Engineer: The target is a zinc ribbon domain-containing protein from Gammaproteobacteria. Its sequence is: MERCPCCNARLRERIVCARCQADLSVLIHSAQAAEAWLSIAMDYLATGELEQSITALEFSLALNKTQLAFVFRDFMIEQQTQKILNLLAEKQVLAAKQILYAMRGLFAYSAGLQKLNTFNDYLLLNPQP

The binder is a nanobody, numbered sequentially along its chain, which starts as: QVQLQESGGGVVGPGGSLRLACAFSGRIDDIFALAWFRQTPGEERDFVAAIPADSSKTSYGDFVEGRFTITRDNAKNTVNLQMNFLKPEDTADYYCAAYVKRGGGSPYLYWGQGTQVTVSS

Predicted starting complex, target first:
């Protein structure tokens, strides 16, 4: 990587950008910080803040990969998959897409979400009574 | 490009109080959350506190035990750490950090240069 993805400065083989001080190697491994972010992710999900929940989960996993974080991720995928299926059964294709868009960071962990996203995009392009 | 500047460190006696501040600037709309970490020489950085951009949920490291409070002032672009009932074990360099995510991109962590807190026995 020749340029910082955050500020486009030349890295000159640094892993911390000299201009903006972004740490490009990975977030520092911190079990306590990861636990804090997982708790925040759970609270966001409980209040219906789906995209904020997923972002907090991503920070948690980047800081430390834990069994509890994986269980929470899989719970969220299952819960939101059922919500998407219910919306599609009610022909609410745009509402389903909003959830699928928020879930995009988790597509790698769910073939079901990937298939639903493809099907939902087909319905958006091919509206039928 | 997020810039962070800490201030407010110093020397205090046991049981005393200090208030740390971190001014943040640059692409602040990309900041998901702000945090404080601390580090003693030869050790890994310990998590102290975090506050998301909406200030709806704060979190603290276990050693804080209710003694510290993180707050955020978006009008002044500052995050603060009120530290009460300080112990000699709280002696460390304190670092402000910014959790940044740009759209669908990778998460990043920006660091300030740190401010020293010394609790003399």
């Amino acid at each position: 990587m020749e340029r910082c993805p955050c500020c486009n400065a030349r890295l000159r083989e640094r892993i911390v950008c000299a201009r903006c001080q972004a740490d490009l190697s990975v977030l520092i491994h911190s079990a306590q910080a990861a636990e804090a972010w997982l708790s925040i992710a759970m609270d966001y999900l409980a209040t219906g803040e789906l995209e904020q929940s997923i972002t907090a989960l991503e920070f948690s996993l980047a800081l430390n990969k834990t069994q509890l974080a994986f269980v929470f991720r899989d719970f969220m995928i299952e819960q939101q998959t059922q919500k998407i299926l219910n919306l599609l059964a009610e022909k609410q294709v745009l509402a389903a897409k909003q959830i699928l868009y928020a879930m995009r960071g988790l597509f790698a962990y769910s073939a079901g979400l990937q298939k639903l996203n493809t099907f939902n995009d087909y319905l958006l392009l091919n509206p039928q009574p | 490009q997020v810039q962070l500047q800490e201030s407010g460190g110093g020397v205090v006696g046991p049981g005393g109080s200090l208030r740390l501040a971190c001014a943040f600037s640059g692409r602040i709309d990309d900041i998901f959350a702000l945090a404080w970490f601390r580090q003693t020489p030869g050790e890994e950085r310990d998590f102290v506190a975090a506050i998301p951009a909406d200030s709806s949920k704060t979190s603290y490291g276990d050693f804080v035990e209710g003694r510290f409070t993180i707050t955020r002032d978006n009008a002044k672009n500052t995050v603060n750490l009120q530290m009460n009932f300080l112990k000699p074990e709280d002696t460390a360099d304190y670092y402000c950090a910014a959790y940044v995510k740009r759209g669908g991109g990778s998460p990043y962590l920006y660091w300030g240069q740190g401010t020293q807190v010394t609790v003399s026995s």

Where does it sit?

Analyst: On a mostly helical site, where the target's W37, I40, Y44 and F59 offer aromatic and hydrophobic surface beside acidic D43 and E58. Nothing here is measured: every structure and outcome is a computer prediction.

Engineer: What does Y99→S + Y110→M do?

Analyst: Computed binding goes down sharply. In the starting CDR3, Y99 hydrogen-bonds to target W37 and lies against W37 and F59, while Y110 meets target C6 and A22. Both rings are removed, and the candidate has no reliable pose to show which loss matters.

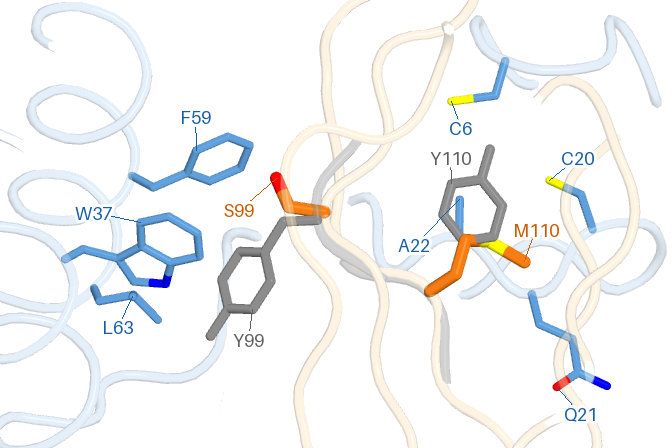
Y99→S + Y110→M overlaid on the earlier pose near target C6, A22, W37 and F59, with old side chains gray, new ones orange and target residues blue. Each close-up shows one of several predicted models, with close polar atoms joined by dashes; some don't hold up in repeat predictions, and the text doesn't count them.

Engineer: And A33→G + P107→L?

Analyst: Computed binding goes up greatly, making this the current lead. In CDR1, glycine gives up most of alanine's contact with target W37, which binder A50 now meets. In CDR3, leucine keeps proline's contact with target F59 and adds E58. Binder Y99 loses its hydrogen bond. Leucine may cover the helix better, but either mutation could be responsible.

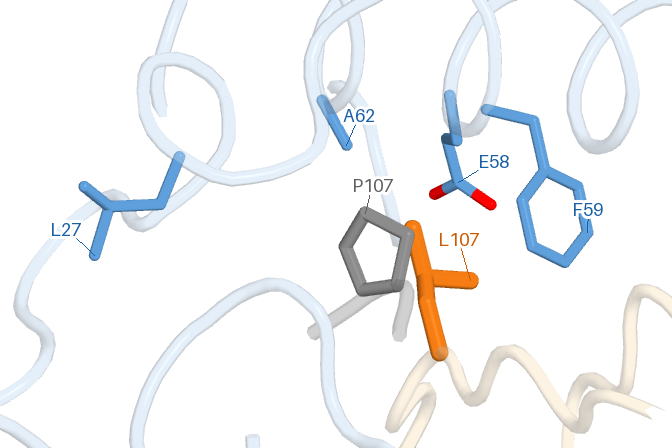
P107→L beside target E58, F59 and A62.

Engineer: From that lead, what about P52→A + Y108→E?

Analyst: Computed binding goes up, so both mutations carry forward. In CDR2, alanine keeps target Y44 but releases I40, which binder K57 and S59 pick up, perhaps because the loop settles differently without proline. CDR3 position 108 only grazes target F59 before and after, with glutamate also brushing target E13.

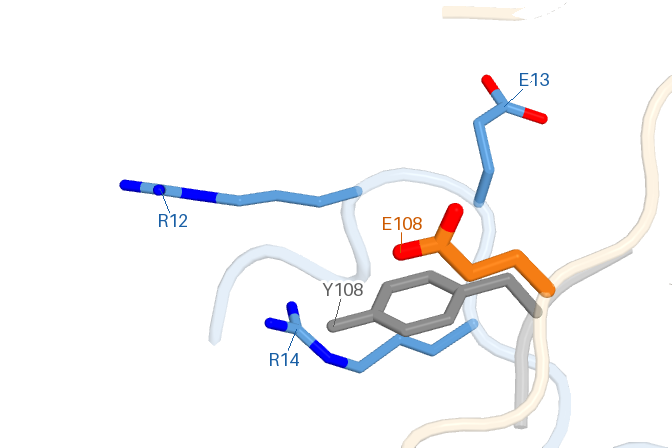
Y108→E near target R12, E13 and R14.

Engineer: How does F32→H + L109→K fare?

Analyst: It sends computed binding far down, with no dependable pose. In the current lead, CDR1's F32 nestles among target W37, Q52, T55, A56 and F59, and CDR3's L109 rests on target H29. More polar side chains probably suit that packing poorly.

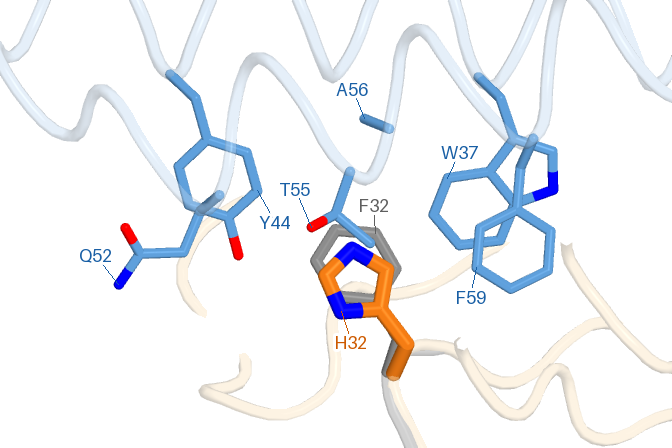
F32→H overlaid on the earlier pose among target W37, T55, A56 and F59.

Engineer: What about K57→R + L107→W?

Analyst: Computed binding drops steeply. In CDR2, arginine keeps lysine's contacts with target I40, D43 and Y44, adding a hydrogen bond to T47 and a salt bridge to E49. Tryptophan stays on target F59 but trades E58 for T55, while binder F32 loses target Q52 and binder A52 loses Y44. The bulky ring may unsettle the fit.

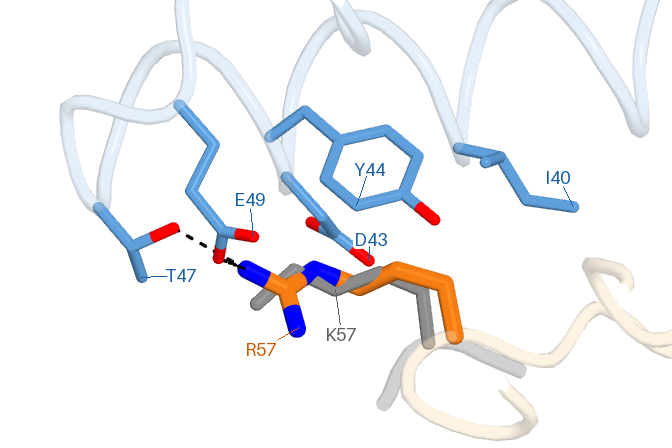
K57→R beside target D43, Y44, T47 and E49.

Engineer: And V100→F + E108→I?

Analyst: Down goes computed binding, by a wide margin. Both CDR3 positions only skim target F59 before and after, so the added hydrophobic bulk finds little to cover. The pose shifts, and binder K101 loses target T55.

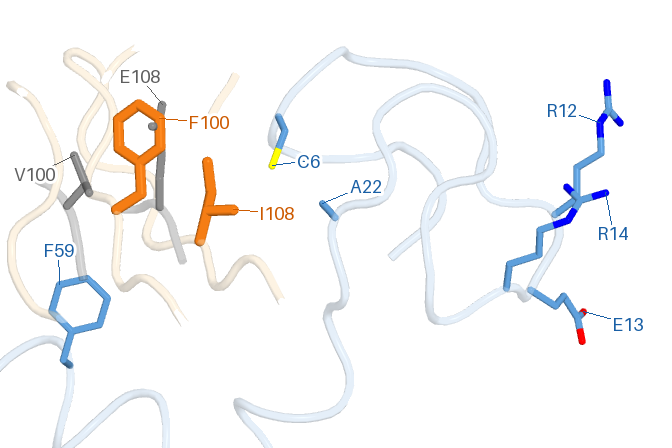
V100→F + E108→I near target R12, E13, R14 and F59.

Engineer: What happens with L107→H + E108→I?

Analyst: Computed binding goes down. Histidine retains leucine's contacts with target E58 and F59, and position 108 stays peripheral. The binder shifts and its Y99 regains the hydrogen bond to target W37, so the contacts don't readily explain the decline.

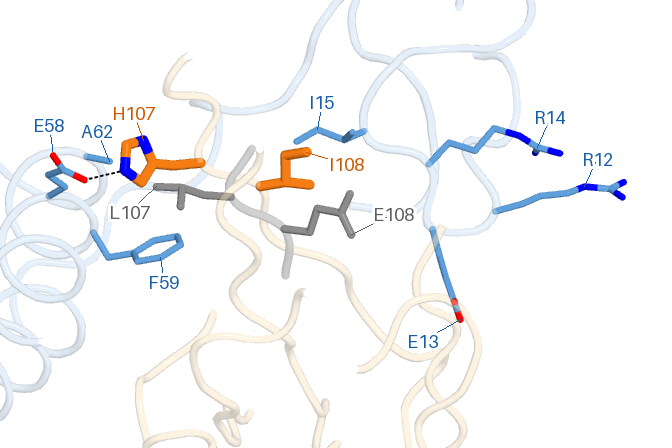
L107→H + E108→I near target E13, E58, F59 and A62.

Engineer: How about S56→D + K57→R?

Analyst: Computed binding holds about level, and the current lead stays. CDR2 position 56 loses its faint touch on target Y44, to which binder S55 now hydrogen-bonds. Arginine again reaches target T47 and E49, without net benefit, perhaps because exposed polar groups are already well served by water. That points to tryptophan in the earlier arginine candidate's drop.

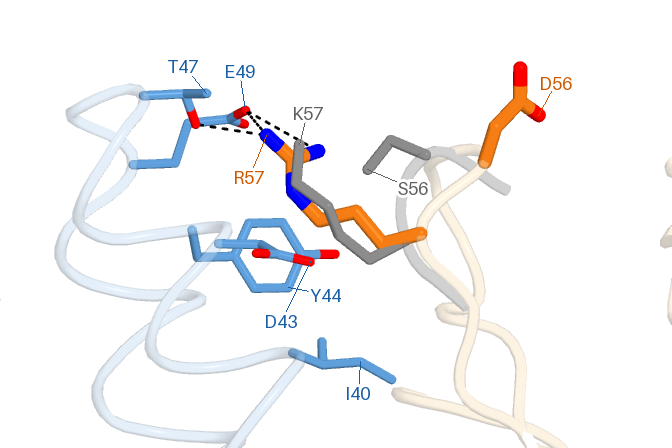
S56→D + K57→R beside target Y44, T47 and E49.

Engineer: And K57→R + Y99→V?

Analyst: There is a large fall in computed binding, and the candidate cannot be placed reliably. Since arginine was tolerated beside D56, suspicion falls on valine, probably too short to span target W37 and F59 as tyrosine does.

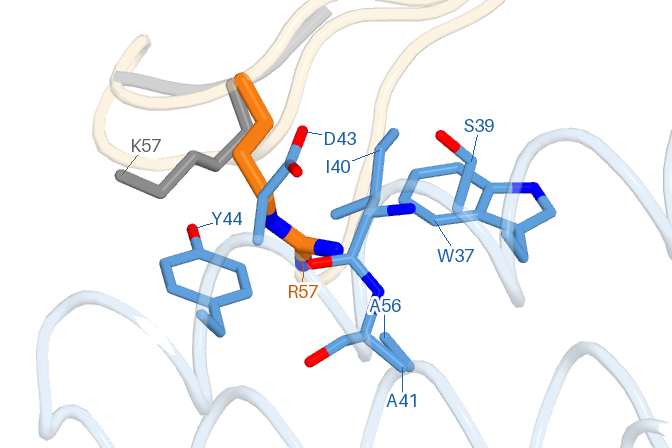
K57→R overlaid on the earlier pose near target I40, D43 and Y44.

Engineer: What does A52→S + E108→I give?

Analyst: Lower computed binding. Serine keeps alanine's contact with target Y44 and adds a hydrogen bond, while isoleucine meets target C6 instead of brushing E13 and F59. These apparent gains leave the result unexplained.

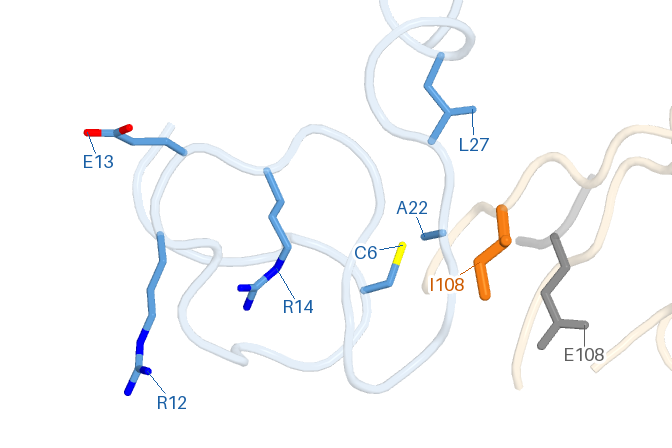
E108→I near target C6, E13 and A22.

Engineer: What about G33→F + E108→H?

Analyst: Computed binding goes down heavily. Where glycine hardly reached target W37, phenylalanine presses against W37, I40, A56 and F59. But binder F32 loses target W37, binder A52 leaves target Y44, and binder D54 loses its hydrogen bond to that tyrosine. Histidine only grazes target F59, so the new phenyl ring plausibly crowds out useful contacts.

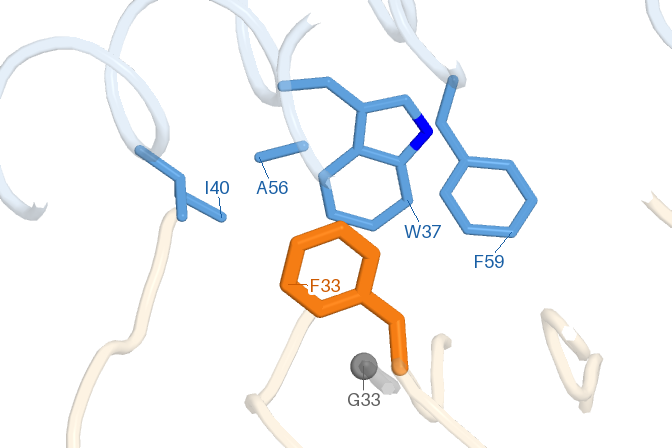
G33→F among target W37, I40, A56 and F59.

Engineer: And Y99→R + L107→I?

Analyst: Computed binding plunges, and no trustworthy pose emerges. Arginine puts a charge where tyrosine lay against target W37 and F59, and isoleucine changes the branching where leucine met target E58 and F59. Either could spoil the fit.

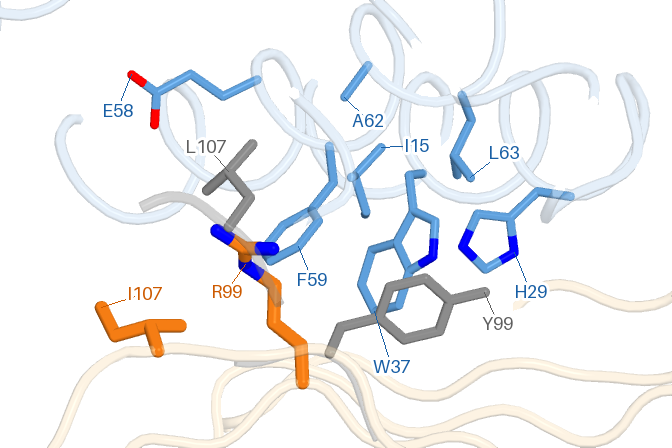
Y99→R + L107→I overlaid on the earlier pose near target W37, E58 and F59.

Engineer: How does Y99→Q + K101→H do?

Analyst: It takes computed binding down sharply. Glutamine still touches target W37 and F59, but without an aromatic face. In CDR3, histidine keeps lysine's packing against target T55 and F59, while the salt bridge to E58 becomes a hydrogen bond. Keeping the same neighbours is apparently not enough.

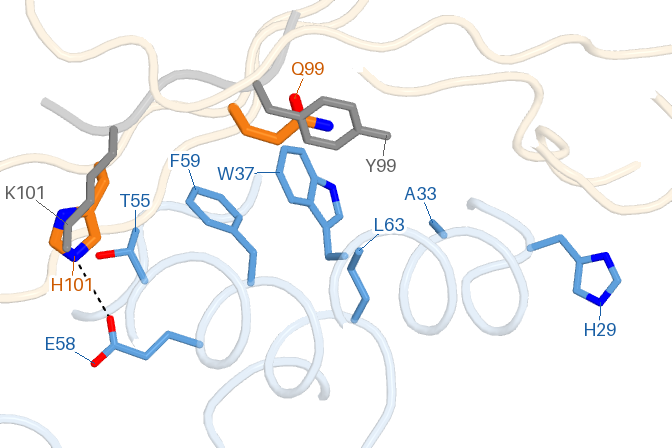
Y99→Q + K101→H beside target W37, T55, E58 and F59.

Engineer: What about I51→A + Y99→W?

Analyst: Computed binding ends up far lower. CDR2 position 51 has little target contact either way. Tryptophan leaves target W37 and F59 for S30, A33 and L63, hydrogen-bonding to S30. The pose moves and binder F32 loses target W37, Q52 and A56, suggesting the larger ring doesn't fit tyrosine's place.

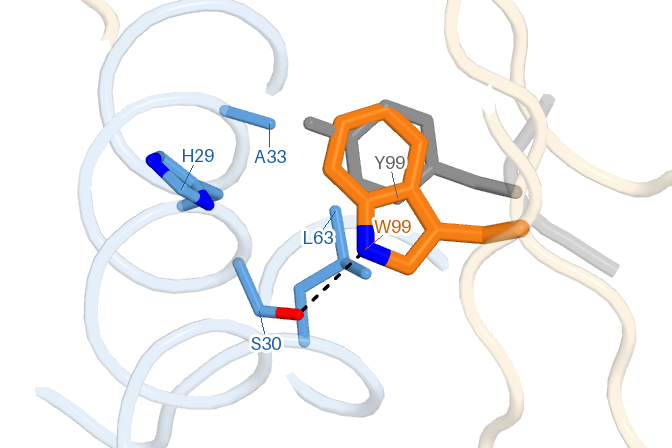
Y99→W near target S30, A33 and L63, with the old binder overlaid on the new pose.

Engineer: And K101→Y + L109→I?

Analyst: Computed binding goes down. Tyrosine lies against target E58 and F59 but gives up T55 and the salt bridge. Isoleucine loses leucine's contact with target H29 and scarcely reaches L63. Either loss could contribute.

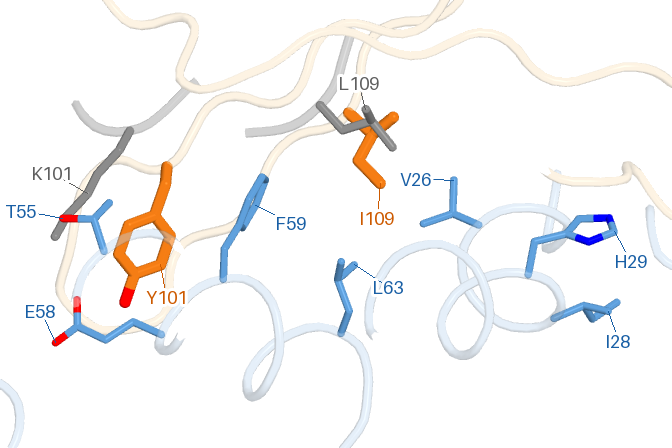
K101→Y + L109→I near target H29, E58, F59 and L63.

Engineer: What does G33→S + S59→D do?

Analyst: Computed binding falls a long way, leaving no credible pose. In the current lead, CDR2's S59 sits against target A36 and I40, a nonpolar patch likely to disfavor aspartate. Serine at binder position 33 may also crowd target W37.

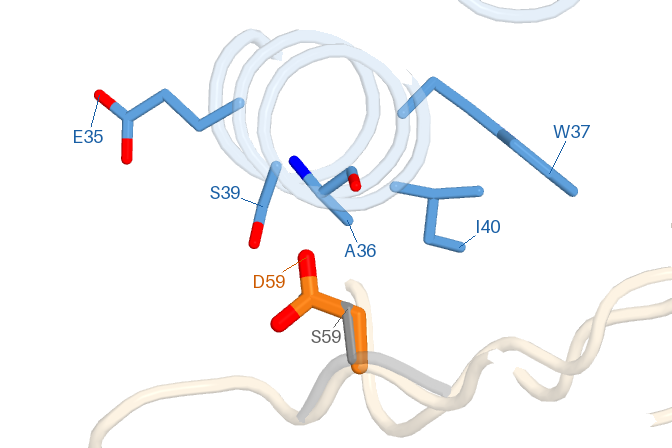
S59→D overlaid on the earlier pose near target E35, A36 and I40.

Engineer: Which design comes out best overall?

Analyst: The one carrying A33→G + P52→A + P107→L + Y108→E. Its computed binding is far above the start's, and its predicted interface is moderately confident. Its sequence is: QVQLQESGGGVVGPGGSLRLACAFSGRIDDIFGLAWFRQTPGEERDFVAAIAADSSKTSYGDFVEGRFTITRDNAKNTVNLQMNFLKPEDTADYYCAAYVKRGGGSLELYWGQGTQVTVSS

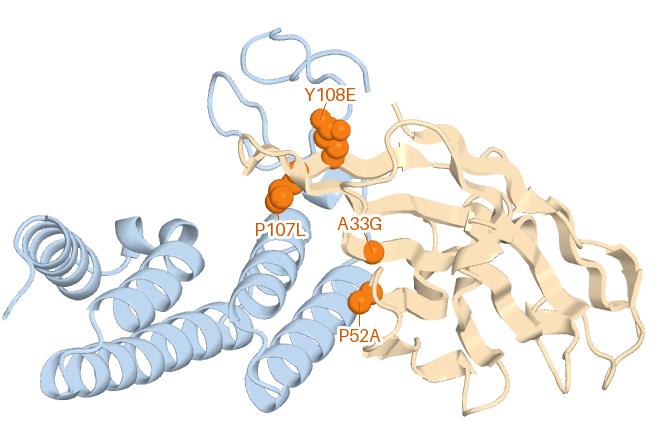
The final complex, with the target pale blue, the binder pale orange and side chains that differ from the start as orange spheres.

Engineer: So what does this target want from a binder?

Analyst: The predictions favor aromatic F32 and Y99 against target W37 and F59, with positive K101 and medium-sized, hydrophobic L107 at target E58. They favor small residues at binder positions 33 and 52, with D54 hydrogen-bonding to target Y44, and K57 and uncharged S59 covering target I40. Framework F37 and F47 cover target A33, while binder L109 and W111 meet target H29.

They disfavor replacing binder Y99, adding bulk at 33 or 107, making 32 polar or 59 acidic, and losing the charge at 101. Extra contacts alone don't ensure higher computed binding. Because every candidate pairs two mutations, each preference at a single position remains an inference.